# Shaping a minibinder, side chain by side chain

Our target is a DUF3572 domain-containing protein from Parvibaculaceae.

Target sequence: MNSEDAQILALHALTFLLEDSQRIEGFLRMTGIEPHDLRQMVAEKHGQAAILDYLLGNETLLLAFTAEEGCHDQDPALARKALGGRAMTQDWTSA

Starting binder: NKMSKELIKYEVATWFILFIAQGADKEAKKEFIEFVKENLDDEEVEEVEEMIREKIEKYEKKKKKQ

Folding the sequences together gives this model.
Amino acid sequence: MNSEDAQILALHALTFLLEDSQRIEGFLRMTGIEPHDLRQMVAEKHGQAAILDYLLGNETLLLAFTAEEGCHDQDPALARKALGGRAMTQDWTSA
Amino acid sequence: NKMSKELIKYEVATWFILFIAQGADKEAKKEFIEFVKENLDDEEVEEVEEMIREKIEKYEKKKKKQ
Repeated sequence: MNSEDAQILALHALTFLLEDSQRIEGFLRMTGIEPHDLRQMVAEKHGQAAILDYLLGNETLLLAFTAEEGCHDQDPALARKALGGRAMTQDWTSA
Repeated sequence: NKMSKELIKYEVATWFILFIAQGADKEAKKEFIEFVKENLDDEEVEEVEEMIREKIEKYEKKKKKQ
């Protein structure tokens, strides 16, 4: 999976979360992202990675997403890998 | 760096859905409109609106049930 396809999948994942207010509220609460910052995160790989990390940590949502998207169960994990790094904490340790 | 047109369309679609679900102030809407005008023509905007139409309808149905 190339980087562009991974970014597109992450954007689809955000729209999946936005379809249900409880989904998006849970995401915002877990990540600490403020609603105002969602717009900027759409355009940035670290925000896209955070969306995928959230799904990867929530098996029920992950499988619901892949079923609705019509992709393989492994595709969110592959997309996360293609985006590189870890979303929040690895920037400090990889230097 | 140049983003592909397809990726830009998905970003715009996501911004539309985000504004519908979360709301947006005038500054956020203005910034979005400027981004769209710099990157997409009117036909491409119509394509994006069609892409999200089904999701908007689904979202509105879920709001009524709540």

Every structure and outcome here comes from a computer prediction of the interface, and none has been measured in a lab.

## The binder's third helix and the middle of its first

We begin with Y59R, and predicted affinity is lower than for the starting binder, our working design. Y59, on the binder's third helix, lies against the target's L18 and E19. Arginine could in principle pair with that glutamate, but the mutant cannot be placed reliably. Perhaps a flexible, charged chain is a poor substitute for a broad ring.

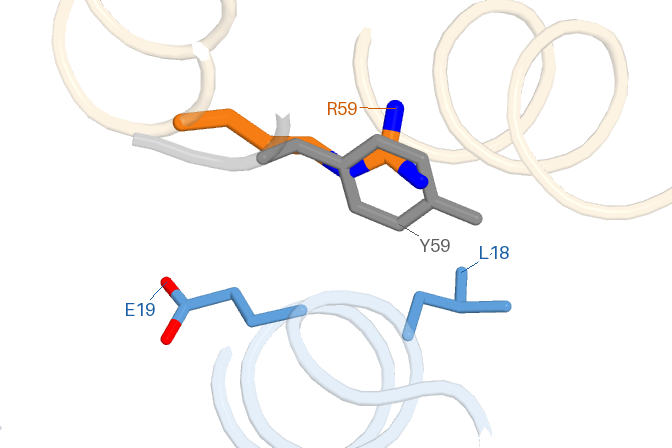
Y59R beside the target's L18 and E19, with the old side chain gray, the new one orange and target residues blue. Here and below, any dashes link polar atoms that lie close in one sampled model; some don't hold up in repeat predictions, and the text doesn't count them.

With S4H and W15D together, we expect a far weaker binder. The binder's S4 hydrogen-bonds to the target's E4, while its W15 covers the target's R39 and V42 and hydrogen-bonds to the R39 backbone. The new contacts are uncertain. Aspartate offers little of tryptophan's surface, though either mutation could be responsible.

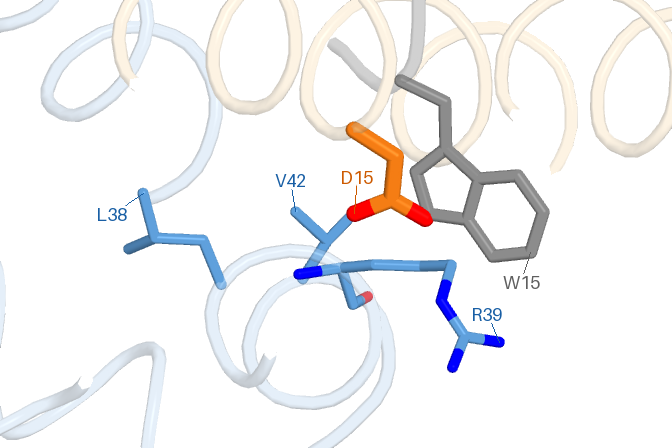
W15D laid onto the earlier pose, near the target's L38, R39 and V42.

Next come F19N and Y59H, and predicted affinity is much lower. In the working design, F19 leans on the target's R39, and Y59 on the target's L18 and E19. Both side chains become smaller and more polar, and no dependable arrangement emerges. Lost packing at either site is a plausible cause.

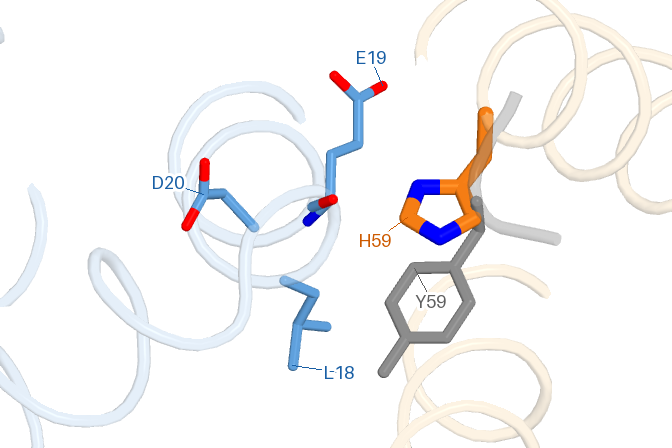
Y59H alongside the target's L18, E19 and D20.

Now take K58S alone: it is expected to be a much weaker binder. This third-helix lysine forms a salt bridge with the target's E68. We can't say where the serine ends up, but it is short and neutral, which suggests that reach and positive charge matter here.

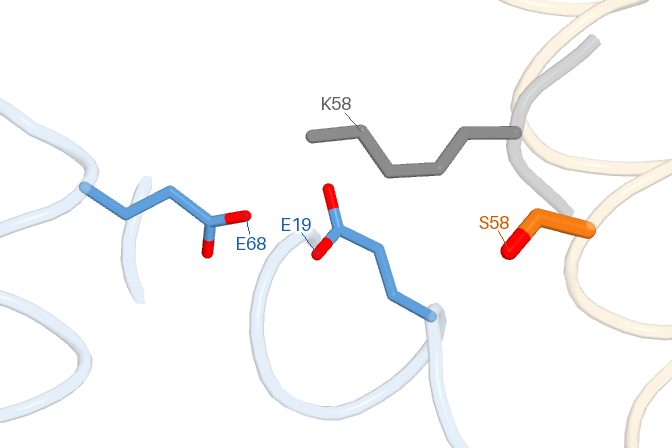
K58S with the target's E19 and E68.

The mutant carrying E6L and L18F has far lower predicted affinity. On the first helix, E6 only grazes the target's E4 and I8, whereas the binder's L18 nestles among the target's L18, L38 and R39. Phenylalanine may be too bulky there, but with two mutations and an unresolved complex, that remains a guess.

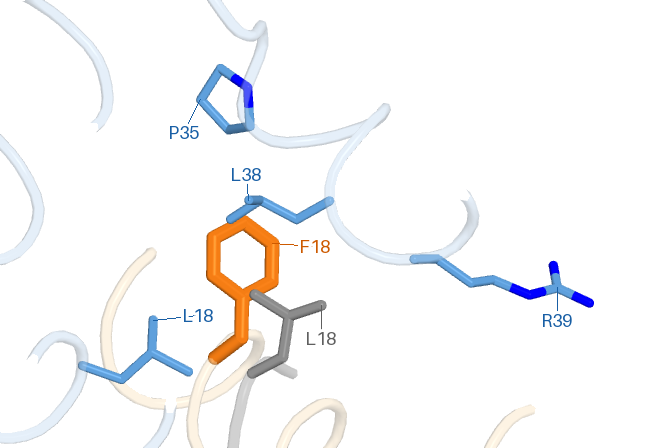
The binder's L18F among the target's L18, P35, L38 and R39.

Pair S4D with Y59M, and we expect a weaker binder. Aspartate brings negative charge to a position that hydrogen-bonds with the target's acidic E4, and methionine removes the ring resting on the target's L18 and E19. Either could hurt, and the mutant's placement is too uncertain to tell us more.

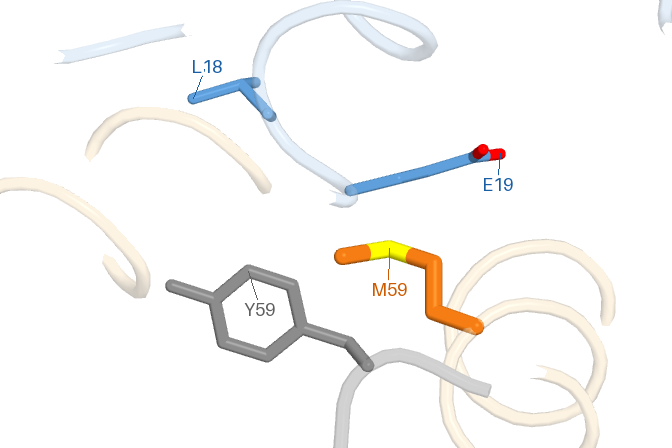
Y59M next to the target's L18 and E19.

What about K55R? Predicted affinity is essentially unchanged. This third-helix lysine touches the target's T15 and forms a salt bridge with its E19. Arginine stays against T15 and hydrogen-bonds to it, but gives up the salt bridge. That looks like an even trade, and the working design keeps lysine.

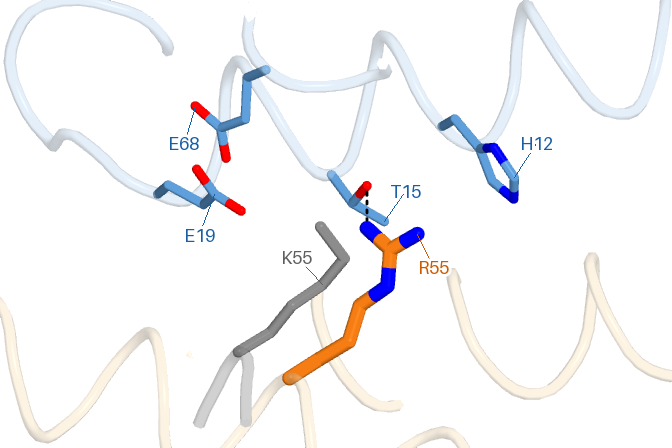
K55R with the target's H12, T15, E19 and E68.

## The N-terminal loop and the first helix

S4T adds just a methyl group, and predicted affinity is far lower. S4 sits in the loop leading into the binder's first helix, hydrogen-bonded to the target's E4. Threonine keeps the hydroxyl, yet the mutant has no trustworthy position on the target. Branching might disturb the loop, but the contacts don't explain so large an effect.

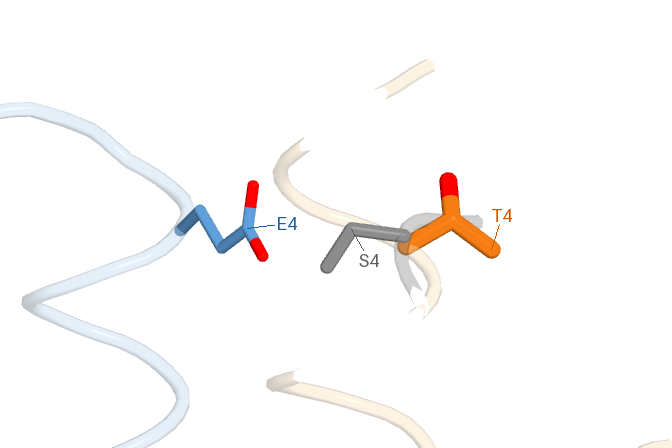
S4T laid onto the earlier pose, beside the target's E4.

Combining W15V and L18E gives what is expected to be a far weaker binder. The original side chains together cover the target's L18, L38, R39 and V42. Valine supplies much less surface, and glutamate puts a charge in a largely hydrophobic spot. With the new contacts unknown, we can only infer that any attraction to the target's R39 fails to compensate.

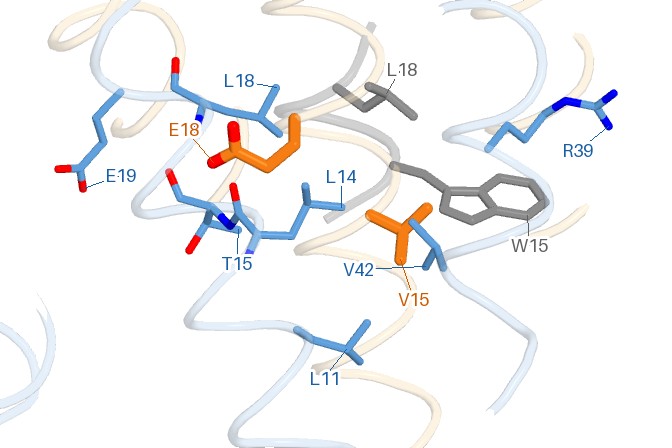
W15V and L18E laid onto the earlier pose, with target residues including L18, R39 and V42.

## The target's acidic patches

We turn to K62E, for which predicted affinity is lower. The binder's K62 lies near the target's R23, so reversing its charge might seem to relieve a repulsion. But the target's E19 is also nearby, and glutamate may simply introduce another. The mutant's geometry is too doubtful to confirm this.

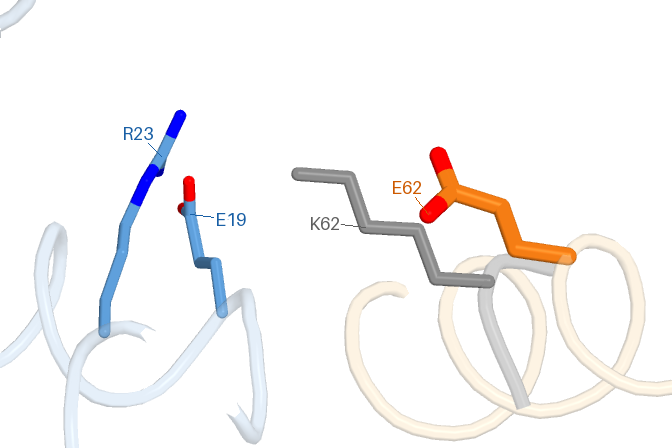
K62E near the target's E19 and R23.

With Y10Q and K58R, predicted affinity is higher. The binder's Y10 rests on the target's I8 and H12; glutamine keeps the I8 contact and hydrogen-bonds to H12. At position 58, arginine moves the salt bridge from the target's E68 to its E19. Meanwhile, the binder's T14 and I17 lose touch with the target's T15. The new polar contacts may outweigh that loss, though we can't divide the credit. Both mutations enter the working design.

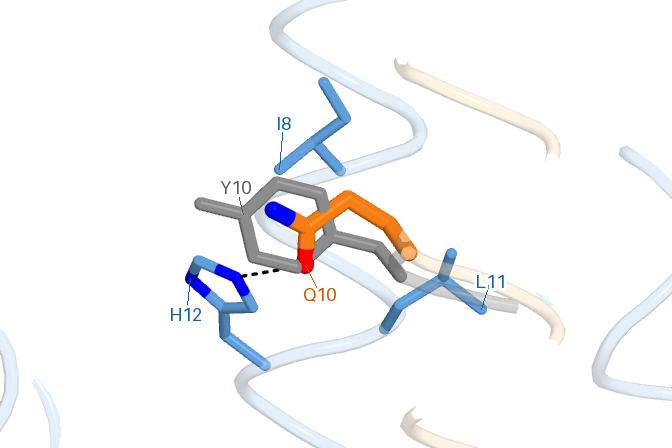
Y10Q facing the target's I8, L11 and H12.

On that background, the E6R and K62N mutant is expected to be a far stronger binder. E6 hardly reached the target, but arginine forms salt bridges with the target's E4 and D5 and lies along its I8. K62, which by now pairs with the target's E19 and E68, gives way to an asparagine that hydrogen-bonds to the E19 backbone. Elsewhere, the binder's Q10 settles against the target's L11 and H12, and its T14 shifts from the target's L11 to T15. Matching an acidic patch with positive charge is an appealing explanation, but neither mutation is tested alone. We carry both forward.

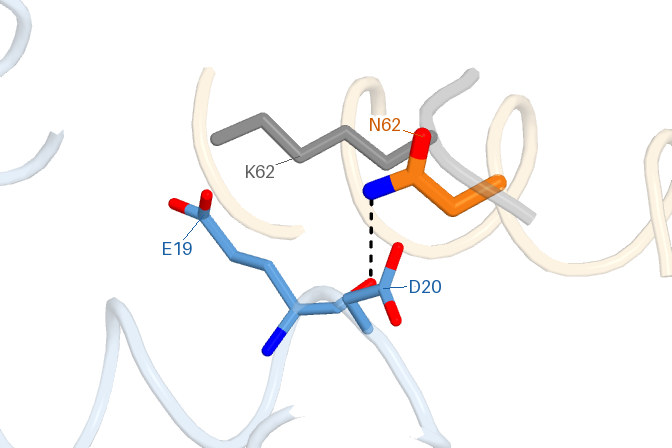
K62N with the target's E19 and D20, the old binder laid onto the new pose.

Now K55S, and predicted affinity is higher. The lysine touched and hydrogen-bonded to the target's T15 and formed a salt bridge with its E19; serine simply hydrogen-bonds to E19. The binder's T14 also moves back from the target's T15 to L11. With the binder's R58 close to E19, a compact polar group may fit better than another long cation. S55 joins the working design.

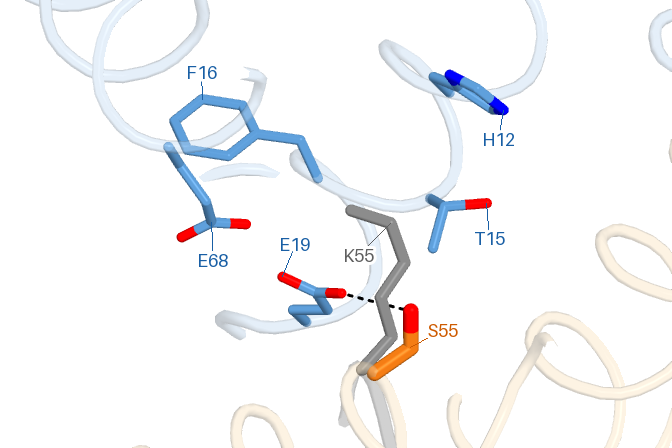
K55S among the target's H12, T15, F16, E19 and E68.

## The target's hydrophobic face

Q10F with T14Q is expected to make a much weaker binder. Q10 touches the target's I8, L11 and H12, with a hydrogen bond to H12, and phenylalanine retains only L11. T14 fits against the target's L11, L14 and V42, while glutamine merely brushes V42. The whole binder shifts, so its R6, E11 and I17 lose their contacts with the target's D5, V42 and T15, respectively. One or both larger side chains probably fail to fit.

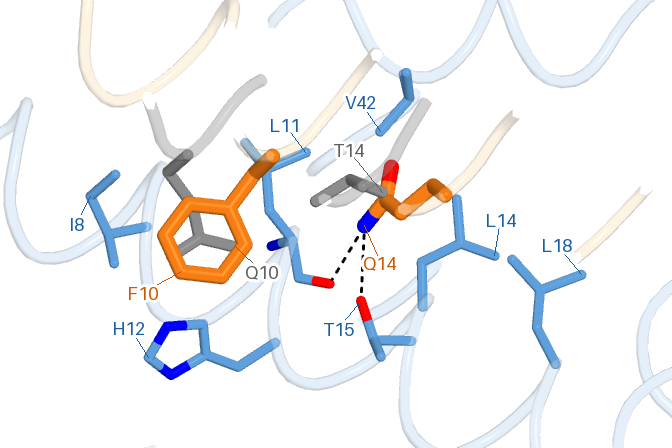
Q10F and T14Q with target residues including I8, L11, H12, L14 and V42.

The binder mutation L18I leaves predicted affinity about where it was. Isoleucine still meets the target's L18 and L38, but no longer its R39. The binder also loses E31's salt bridge to the target's R39, and the contacts of T14 and Q22 with the target's L11 and L18. The contacts don't explain why this costs so little. Leucine stays in the working design.

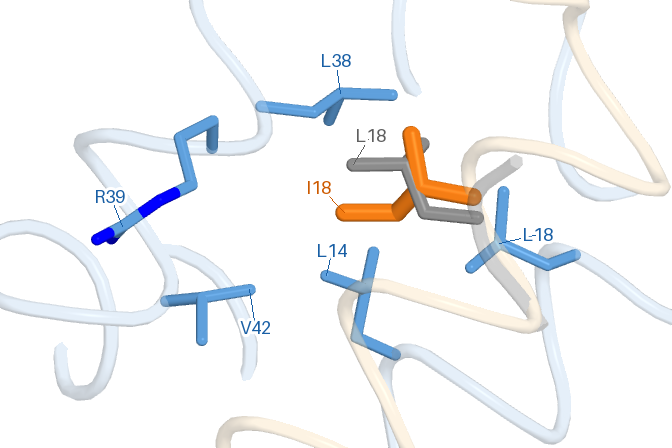
The binder's L18I with the target's L14, L18, L38, R39 and V42.

For S4D combined with I17V, predicted affinity is far lower. Aspartate again replaces the serine bonded to the target's E4, and valine shortens a side chain that reaches the target's T15 and L18. The complex can't be modelled with confidence, so charge repulsion and looser packing both remain candidates.

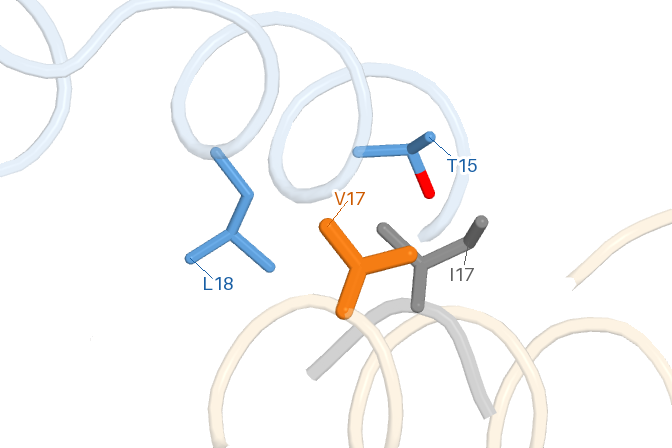
I17V opposite the target's T15 and L18.

Put T14V together with N62L, and we expect a far weaker binder. Valine touches the target's L11, L14 and V42, just as threonine does. Leucine stays against the target's E19 but loses asparagine's backbone hydrogen bond and its contact with the target's D20. Packing is also lost between the binder's Q22 and R58 and the target's L18 and E68, respectively. Suspicion falls on position 62, although T14V can't be cleared.

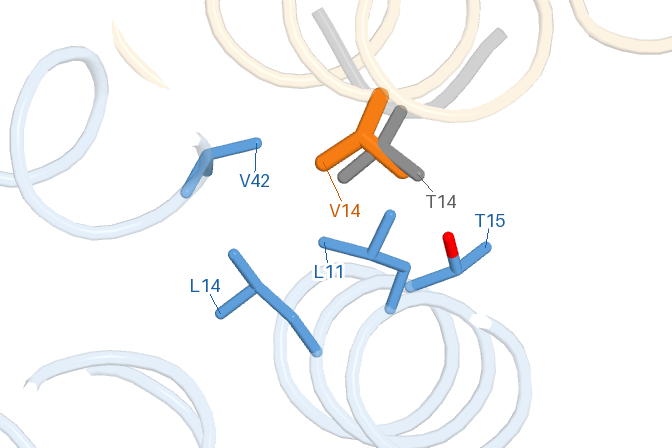
T14V with the target's L11, L14, T15 and V42.

## The whole interface

The best design overall carries E6R, Y10Q, K55S, K58R and K62N. Its predicted affinity is far higher than the starting binder's, and its interface is modelled with confidence.

Final sequence: NKMSKRLIKQEVATWFILFIAQGADKEAKKEFIEFVKENLDDEEVEEVEEMIRESIERYEKNKKKQ

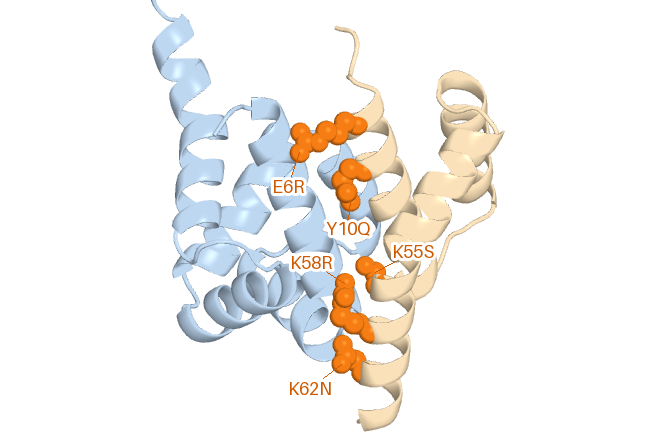
The final complex, with the target pale blue, the binder pale orange and side chains that differ from the start as orange spheres.

So what does this target want? The predictions favor a largely hydrophobic center on the binder's first helix: a compact T14 against the target's L11, L14 and V42, a broad W15 over its R39, and aliphatic I17 and L18 around the target's own L18. Isoleucine is tolerated at binder position 18.

Around that center, they favor long, positive side chains facing the acidic patches, with R6 reaching the target's E4 and D5, and R58 its E19 and E68. They also favor neutral hydrogen-bonding groups: S4 for the target's E4, Q10 for its H12, and S55 and N62 for its E19, with the binder's aromatic Y59 alongside. Remember that the support for R6, Q10, R58 and N62 comes from paired mutations.

The predictions argue directly against threonine at binder position 4, serine at 58, arginine at 59 and glutamate at 62. More tentatively, from double mutants, they advise against aspartate at 4, phenylalanine at 10, a longer side chain at 14, smaller ones at 15, 17 or 19, a ring or negative charge at 18, and leucine at 62.